Fitting a nanobody to a Bradyrhizobium AMP-binding protein

The surface this nanobody covered had two neighboring parts: a helix presenting arginines and aromatic rings, and a stretch of beta strand with exposed backbone. It belonged to an AMP-binding protein from an unclassified Bradyrhizobium, possibly just one domain of it. All structures and binding effects here were computed, and none was measured.

Target sequence: MSEKHNPYDVGLDKCPANFLPLTPLSFLSRTAAVYPDLTSTIYGDRSFTWAQVHERCKRFASYLRWHGVGAGDTVAAMLPNVPAMNELHFSVPMVGAALNALNVRLDPPSIAFQLDHGGAKIILVDPEFAGVITDALAQMTGPKPFVIDVDDAAFKGGKRIGEI

Starting nanobody: QVQLVESGGGLVQAGGSLRLSCAASGRTDDILWEGWFRQAPGKERESVAAIIPELGYKHYADSVKGRFTISRDNSKNTVYLQMNSLKPEDTAVYYCAAFGPEDDDSGELTDYWGQGTQVTVSS

This is the structural model for those sequences.
């Protein structure tokens, strides 16, 4: 286990006792507490404040915990550059798991190999990739990951895995 | 604190359809995600489908993929399960569940359950 130390002055006079290590998790929770209404994410004509991002990450972390996802587990994702992809960098570490952000250009045999080799417990899939992921899951030899469809209301062009 | 009321169950012939509803009331802002579960006689309760509000993430059990659809009307605090192409194997009591923050002592999620609604699929 390694520990990072980042000096950061948050709402107090500087002193050694007030320094907190800056991690993705401490950054998110601290920033959402101090600047809840400040814009964190802009995606097209949508924006999310830090409070909204923090809440969204906590909701998904709760779902991951219910599935028993934690330290030693891997969560895979095959998503385009959408808010969900960024938020996984917070929500997956919230439960102690590792994120495998799959290269969206991989073919089904390569995806199947990575899911088998990495032992992914869960995979999040955007509708754009439902076909390639369906083919990859059929080629896996080990335990298949639990599939979560990411329902982007702005995207209408594909099938979701849960609908296949 | 949260009450869940299921409706929409009943008797239907194989190949038919039903739509289950789960209306939530009380402190619904504590709900982080919701799901449908079912329990056939003599069997353990199993997850059928789940939805994470605001994110639109959805999951379906393998046995119902392509046949069942979960959705949520946020304005009514109501979760739906559209069940198509029903099979006798789908016969069970269906429960709506909602999950809130973790219990400080156990680390387990706070859960709320409805009373269940019977679905019977005749062959």

Numbering runs sequentially along each chain, without an antibody scheme. At the outset, the binder's CDR2 loop lay along target residues Phe146 to Asp151 and reached across to the helix, where CDR1 and CDR3 also made contact. Every substitution was in the binder, and each trial was built on the running best.

1. A50Y and I52S changed CDR2, where Ala50 had rested on the target's Tyr63 and Ile52 on its Arg59, Phe60 and Tyr63. What the pair did, basically, was cut predicted binding sharply. Tyr50 hydrogen-bonded to target Tyr63 and His67, but Ser52 made no lasting contact and CDR1 lost hydrogen bonds to the helix. Either crowding by tyrosine or the loss of isoleucine's nonpolar surface could have been responsible.

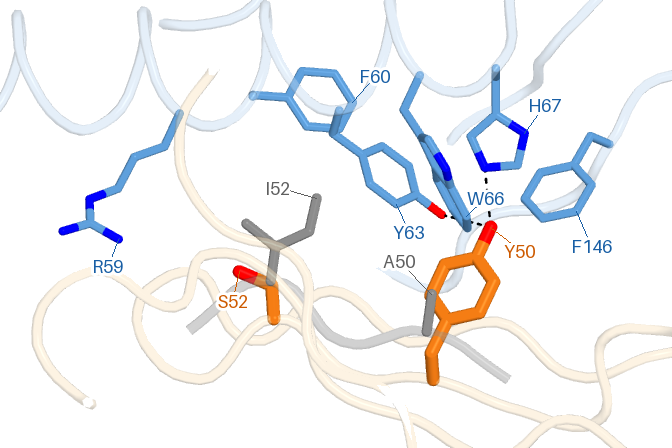
A50Y and I52S near target Phe60, Tyr63 and His67, with old side chains gray, new ones orange and target residues blue. Throughout, dashed lines are the polar contacts of just the one model drawn; the description keeps to bonds found in a majority of the models.

2. L55Q replaced a CDR2 leucine that lay against the target's Arg56. With it installed, the model gave a roughly equivalent binder, so leucine stayed. Gln55 still lay against Arg56 and hydrogen-bonded to its backbone, while binder Glu54 lost its bond to that residue, perhaps an even trade.

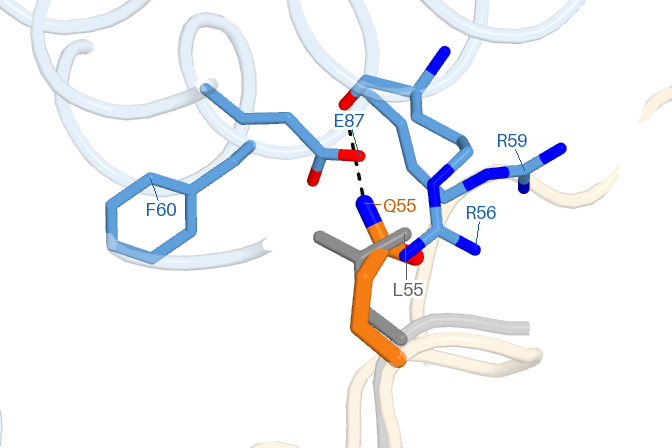
L55Q beside target Arg56, Arg59 and Phe60.

3. H59F removed a CDR2 histidine that touched the target's Phe146 and hydrogen-bonded to its Val147 backbone. Relative to the running best, it was predicted to bind about the same and was not kept. The binder shifted, bringing Phe59 against target Phe60, Tyr63 and Ile148, while binder Lys58 lost its backbone bond to target Asp149. New packing may have offset poorer strand pairing.

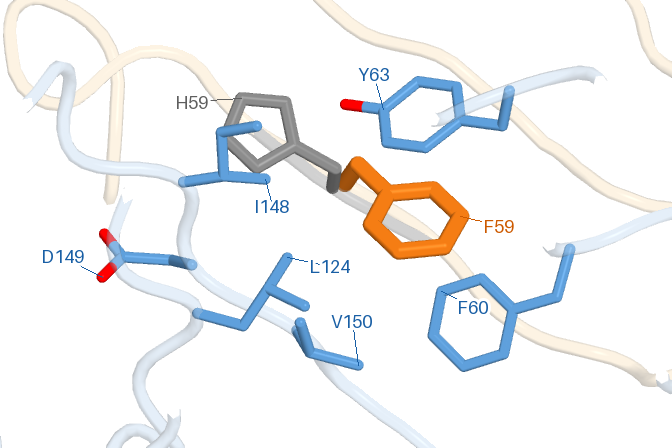
H59F near target Phe60, Tyr63 and Ile148, with the old binder laid onto the new pose.

4. L55F and F99I altered the leucine on target Arg56 and a CDR3 phenylalanine on target Trp66. Had they been adopted, the target would have been held much more weakly, by prediction. Phe55 reached both Arg56 and Arg59, and Ile99 still met Trp66. The contacts explained little, though losing a ring beside tryptophan was one plausible cost.

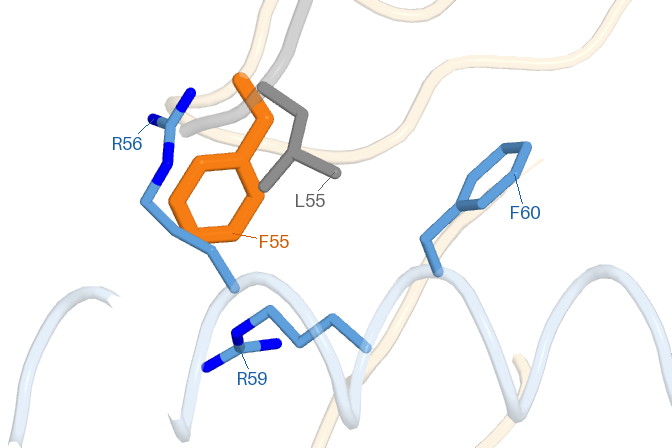
L55F with target Arg56, Arg59 and Phe60.

5. P53H swapped a CDR2 proline that only grazed the target's Arg59. With this change made, the binder was expected to bind about equally well, and proline remained. Histidine also just brushed Arg59, apparently adding nothing useful.

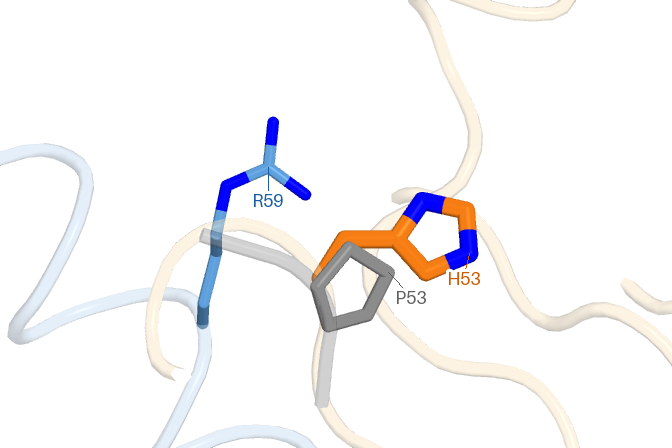
P53H next to target Arg59.

6. P53W put a larger ring in place of that same peripheral proline. Its effect was to boost predicted binding, and it became the running best. Trp53 itself had no persistent target contact, but binder Glu54 now lay against target Arg59 and binder Leu55 against target Phe60. The benefit was probably indirect, through a reseating of the loop that histidine had not produced.

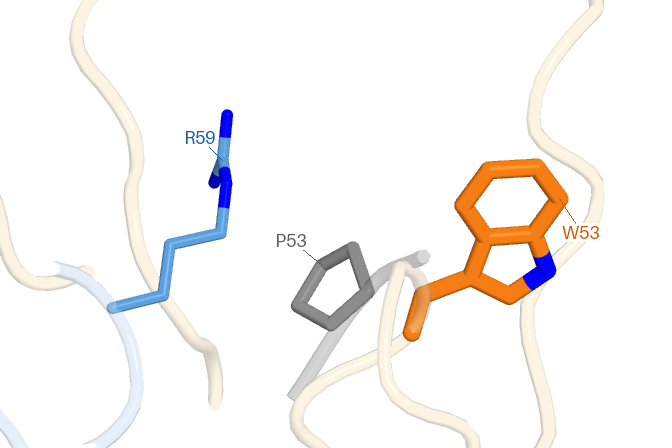
P53W next to target Arg59.

7. G56M and Y57R changed adjacent CDR2 residues. Gly56 had shared a backbone hydrogen bond with the target's Asp151, and Tyr57 had nestled among its Phe60, Ala84, Leu124, Ile148 and Val150. With both installed, the computed binder proved far inferior. The pose moved, Met56 scarcely reached the target, and Arg57 kept only Phe60 while approaching the like-charged target Arg56. A charge probably suited this nonpolar pocket poorly, though losing glycine's flexibility may also have hurt.

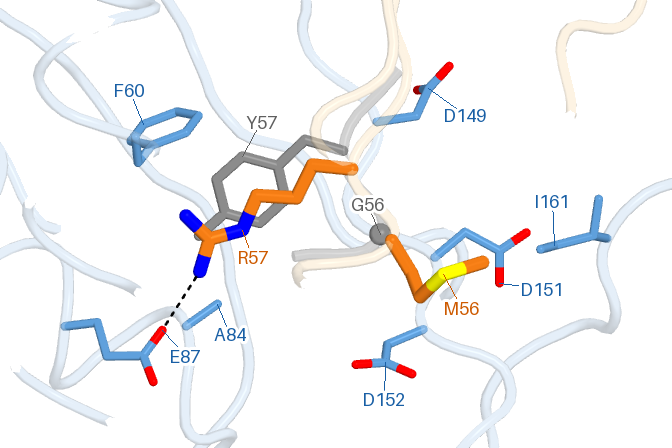
G56M and Y57R near target Phe60, Ala84 and Asp151.

8. I52F and K58R replaced the CDR2 isoleucine on target Phe60 and Tyr63 and the lysine whose backbone paired with target Asp149. Relative to the running best, predicted binding was far worse. Both new residues kept those contacts, but the packing that binder Glu54 and Leu55 had gained in trial 6 vanished. The bulkier Phe52 may have pushed the loop out of place.

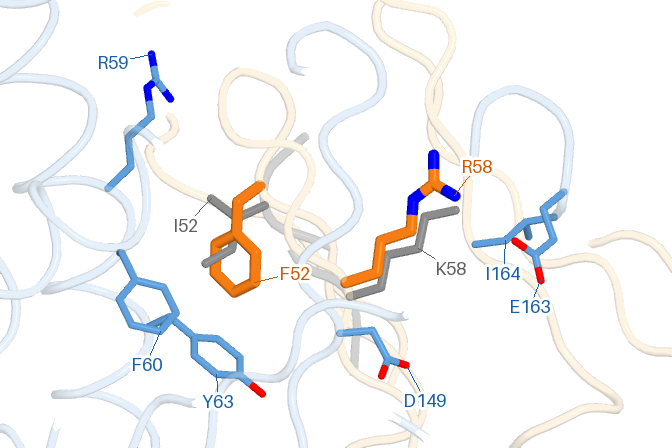
I52F and K58R near target Phe60, Tyr63 and Asp149.

9. Y57Q and F99I removed two aromatic rings, one from the target's nonpolar pocket and one from beside its Trp66. Under these substitutions, the modelled hold on the target was far weaker. No reliable binding arrangement emerged, so new contacts could not be read. Each position had already featured in a large predicted loss, and either could have contributed.

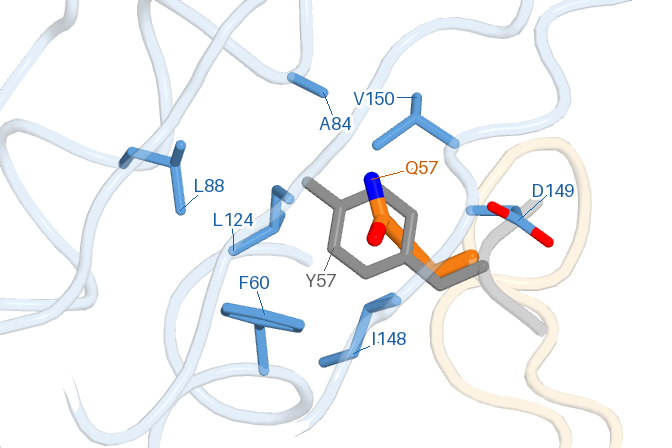
Y57Q with target Phe60, Leu124, Ile148 and Val150.

10. L32Q in CDR1 and E54R in CDR2 changed two residues lying on the target's Arg59. Leu32 also made a backbone hydrogen bond to it, and Glu54 made one to target Arg56. With the pair made, the binder was predicted to bind worse. Gln32 kept packing but lost its bond, and Arg54 set a positive charge beside Arg59. Repulsion from this arginine-rich patch was a likely contributor.

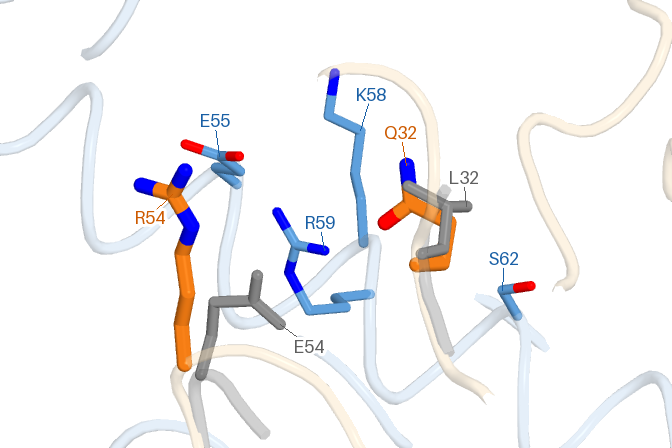
L32Q and E54R near target Glu55, Arg59 and Ser62.

11. L55Q was tried again, now that Leu55 touched the target's Phe60 as well as its Arg56. What it did this time was reduce predicted binding. Gln55 again bonded to the Arg56 backbone but missed Phe60, and binder Glu54 came off target Arg59. A substitution that had been neutral probably became costly because leucine now had more packing to lose.

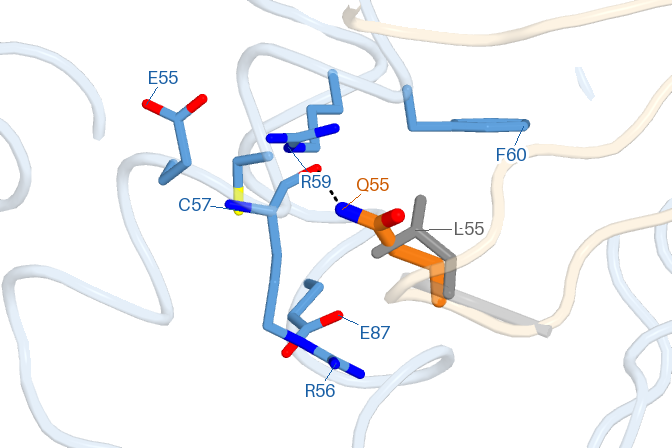
L55Q with target Arg56, Arg59 and Phe60.

12. I52V and L55I made conservative swaps at two CDR2 residues sharing the target's Phe60, with Ile52 also on its Tyr63 and Leu55 on its Arg56. The resulting binder was far inferior in the prediction. Both side chains kept their partners, but backbone hydrogen bonds from binder Glu54 to target Arg56 and binder Gly56 to target Asp151 disappeared. Small shape changes seemed enough to disturb the loop.

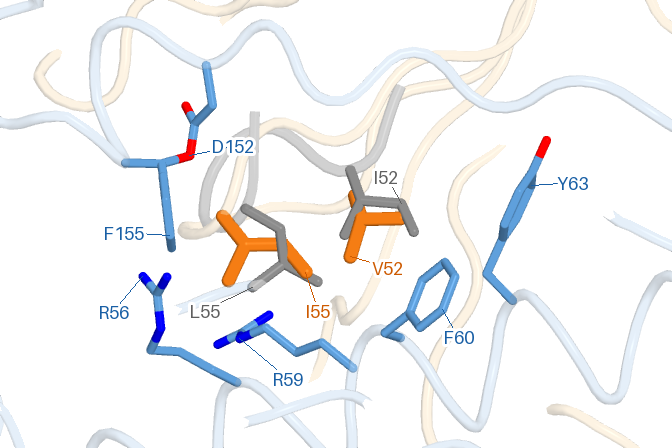
I52V and L55I near target Arg56, Phe60 and Tyr63.

13. L32V shortened the CDR1 leucine that packed against and hydrogen-bonded to target Arg59, while P101W replaced a CDR3 proline with no regular contact. Relative to the running best, the pair was predicted to bind better and was carried forward. The pose shifted, and Trp101 spread over the target's Glu55, Lys58, Arg59 and Ser62, hydrogen-bonding to the serine. Val32 kept only its packing. Tryptophan's broad ring suits the hydrocarbon stems of long charged side chains, a plausible source of the gain, though it was never tested alone.

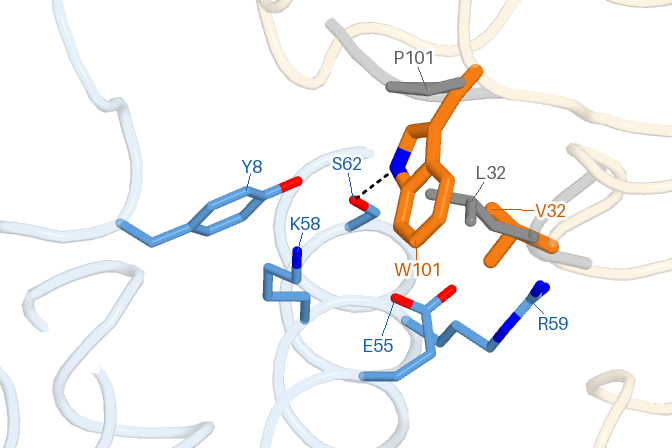
L32V and P101W with target Glu55, Lys58, Arg59 and Ser62.

14. D29N changed a CDR1 aspartate with a backbone bond to target Arg59, and L55F enlarged the leucine on target Arg56 and Phe60. Had they been adopted, the expected hold would have been weaker. Asn29 kept the bond and Phe55 added Arg59, so lost contacts were not the explanation. Removing a negative charge near arginine, or crowding CDR2, may have mattered.

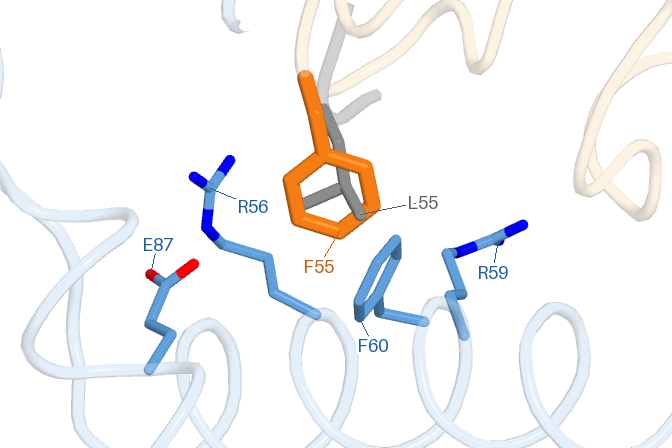
L55F beside target Arg56, Arg59 and Phe60.

15. D104E and G107L changed CDR3, where Asp104 had no stable contact and Gly107 merely skimmed the target's Ser62 and Arg65. With these made, the binder was predicted to bind better, giving a new running best. Glu104 made a backbone hydrogen bond with target Lys58. Leu107 settled on target Lys58, Ala61 and Ser62, with a backbone bond to the serine. Together they probably helped by covering underused helix surface.

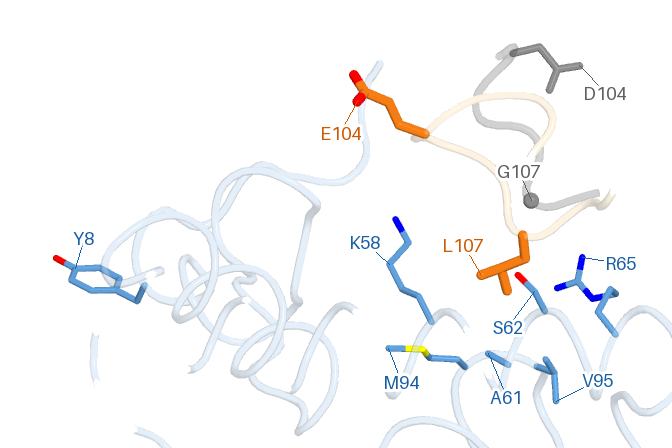
D104E and G107L near target Lys58, Ala61 and Ser62.

16. D29E lengthened an aspartate now only brushing target Arg59, and Y57W enlarged the tyrosine in the target's nonpolar pocket. Their combined effect was to lower predicted binding. Glu29 stayed peripheral. Trp57 gained target Leu88 but lost Ile148, and the backbone bonds of binder Glu54 and Gly56 were lost. The larger ring may have fitted only by displacing CDR2.

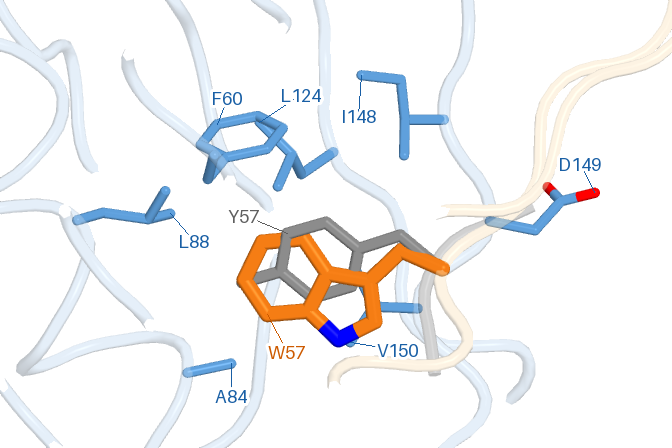
Y57W among target Phe60, Leu88, Leu124 and Ile148.

17. L107I and L109H replaced two CDR3 leucines, the first on target Lys58, Ala61 and Ser62, the second on target Ser62 and Trp66. With both installed, the model gave an inferior binder. Ile107 kept its contacts and added target Arg65, but His109 retained only Trp66, and binder Ile52 left target Phe60. The more polar histidine was possibly a poorer cover for this surface.

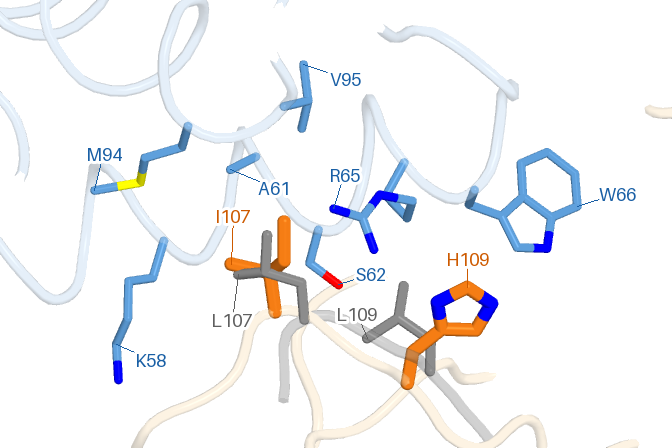
L107I and L109H near target Ala61, Ser62, Arg65 and Trp66.

18. K58A trimmed the binder lysine paired by backbone with target Asp149, and L107F enlarged the leucine on the target's Lys58, Ala61 and Ser62. Relative to the running best, computed binding was far worse. Ala58 kept its pairing. Phe107 reached target Met94 but lost the bond to Ser62, and binder Gly56 lost its bond to target Asp151. An oversized ring, or less positive charge beside the acidic strand, could have been the cause.

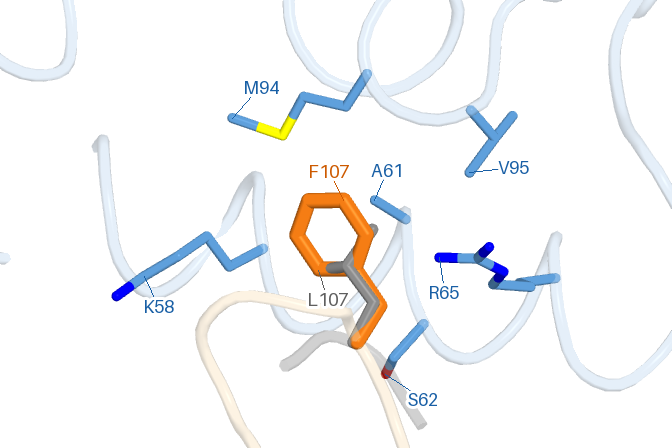
L107F with target Lys58, Ala61, Ser62 and Met94.

The overall best was the design from trial 15, carrying L32V, P53W, P101W, D104E and G107L. It was predicted to bind far better than the starting nanobody, with a confidently modelled interface.

Final sequence: QVQLVESGGGLVQAGGSLRLSCAASGRTDDIVWEGWFRQAPGKERESVAAIIWELGYKHYADSVKGRFTISRDNSKNTVYLQMNSLKPEDTAVYYCAAFGWEDEDSLELTDYWGQGTQVTVSS

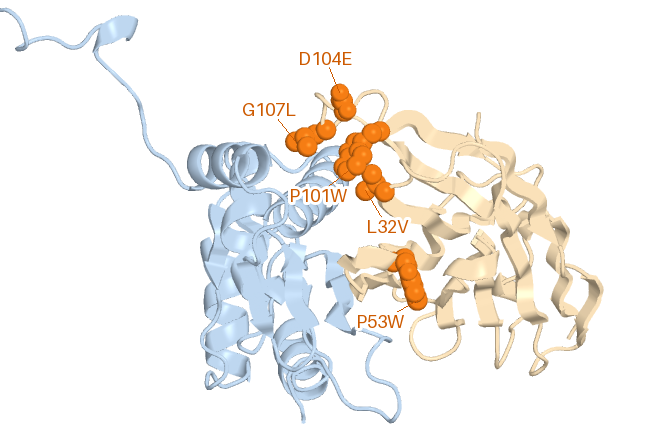
The final complex, with the target pale blue, the binder pale orange and side chains that differ from the start as orange spheres.

Against this target, the predictions favored a CDR2 whose backbone paired with the strand, joining binder Gly56 to target Asp151 and binder Lys58 to target Asp149. They favored tyrosine at binder position 57 for the nonpolar pocket, with Ile52 and Leu55 around target Phe60 and tryptophan at 53, apparently shaping the loop. Along the helix, they favored broad or nonpolar side chains: binder Trp101 and Leu107 around target Lys58 and Ser62, and binder Trp33, Phe37, Phe99 and Leu109 on target Trp66. Acidic residues accompanied the target's arginines, with binder Glu54 by Arg59 and binder Glu108 in a salt bridge with Arg65.

The predictions disfavored designs that put positive charge near the target's Arg56 and Arg59, replaced the pocket tyrosine, or reshaped binder positions 52 and 55, although most of that evidence came from paired substitutions. Every predicted gain came from a trial that enlarged a residue making little or no contact, while leaving the CDR2 anchors in place.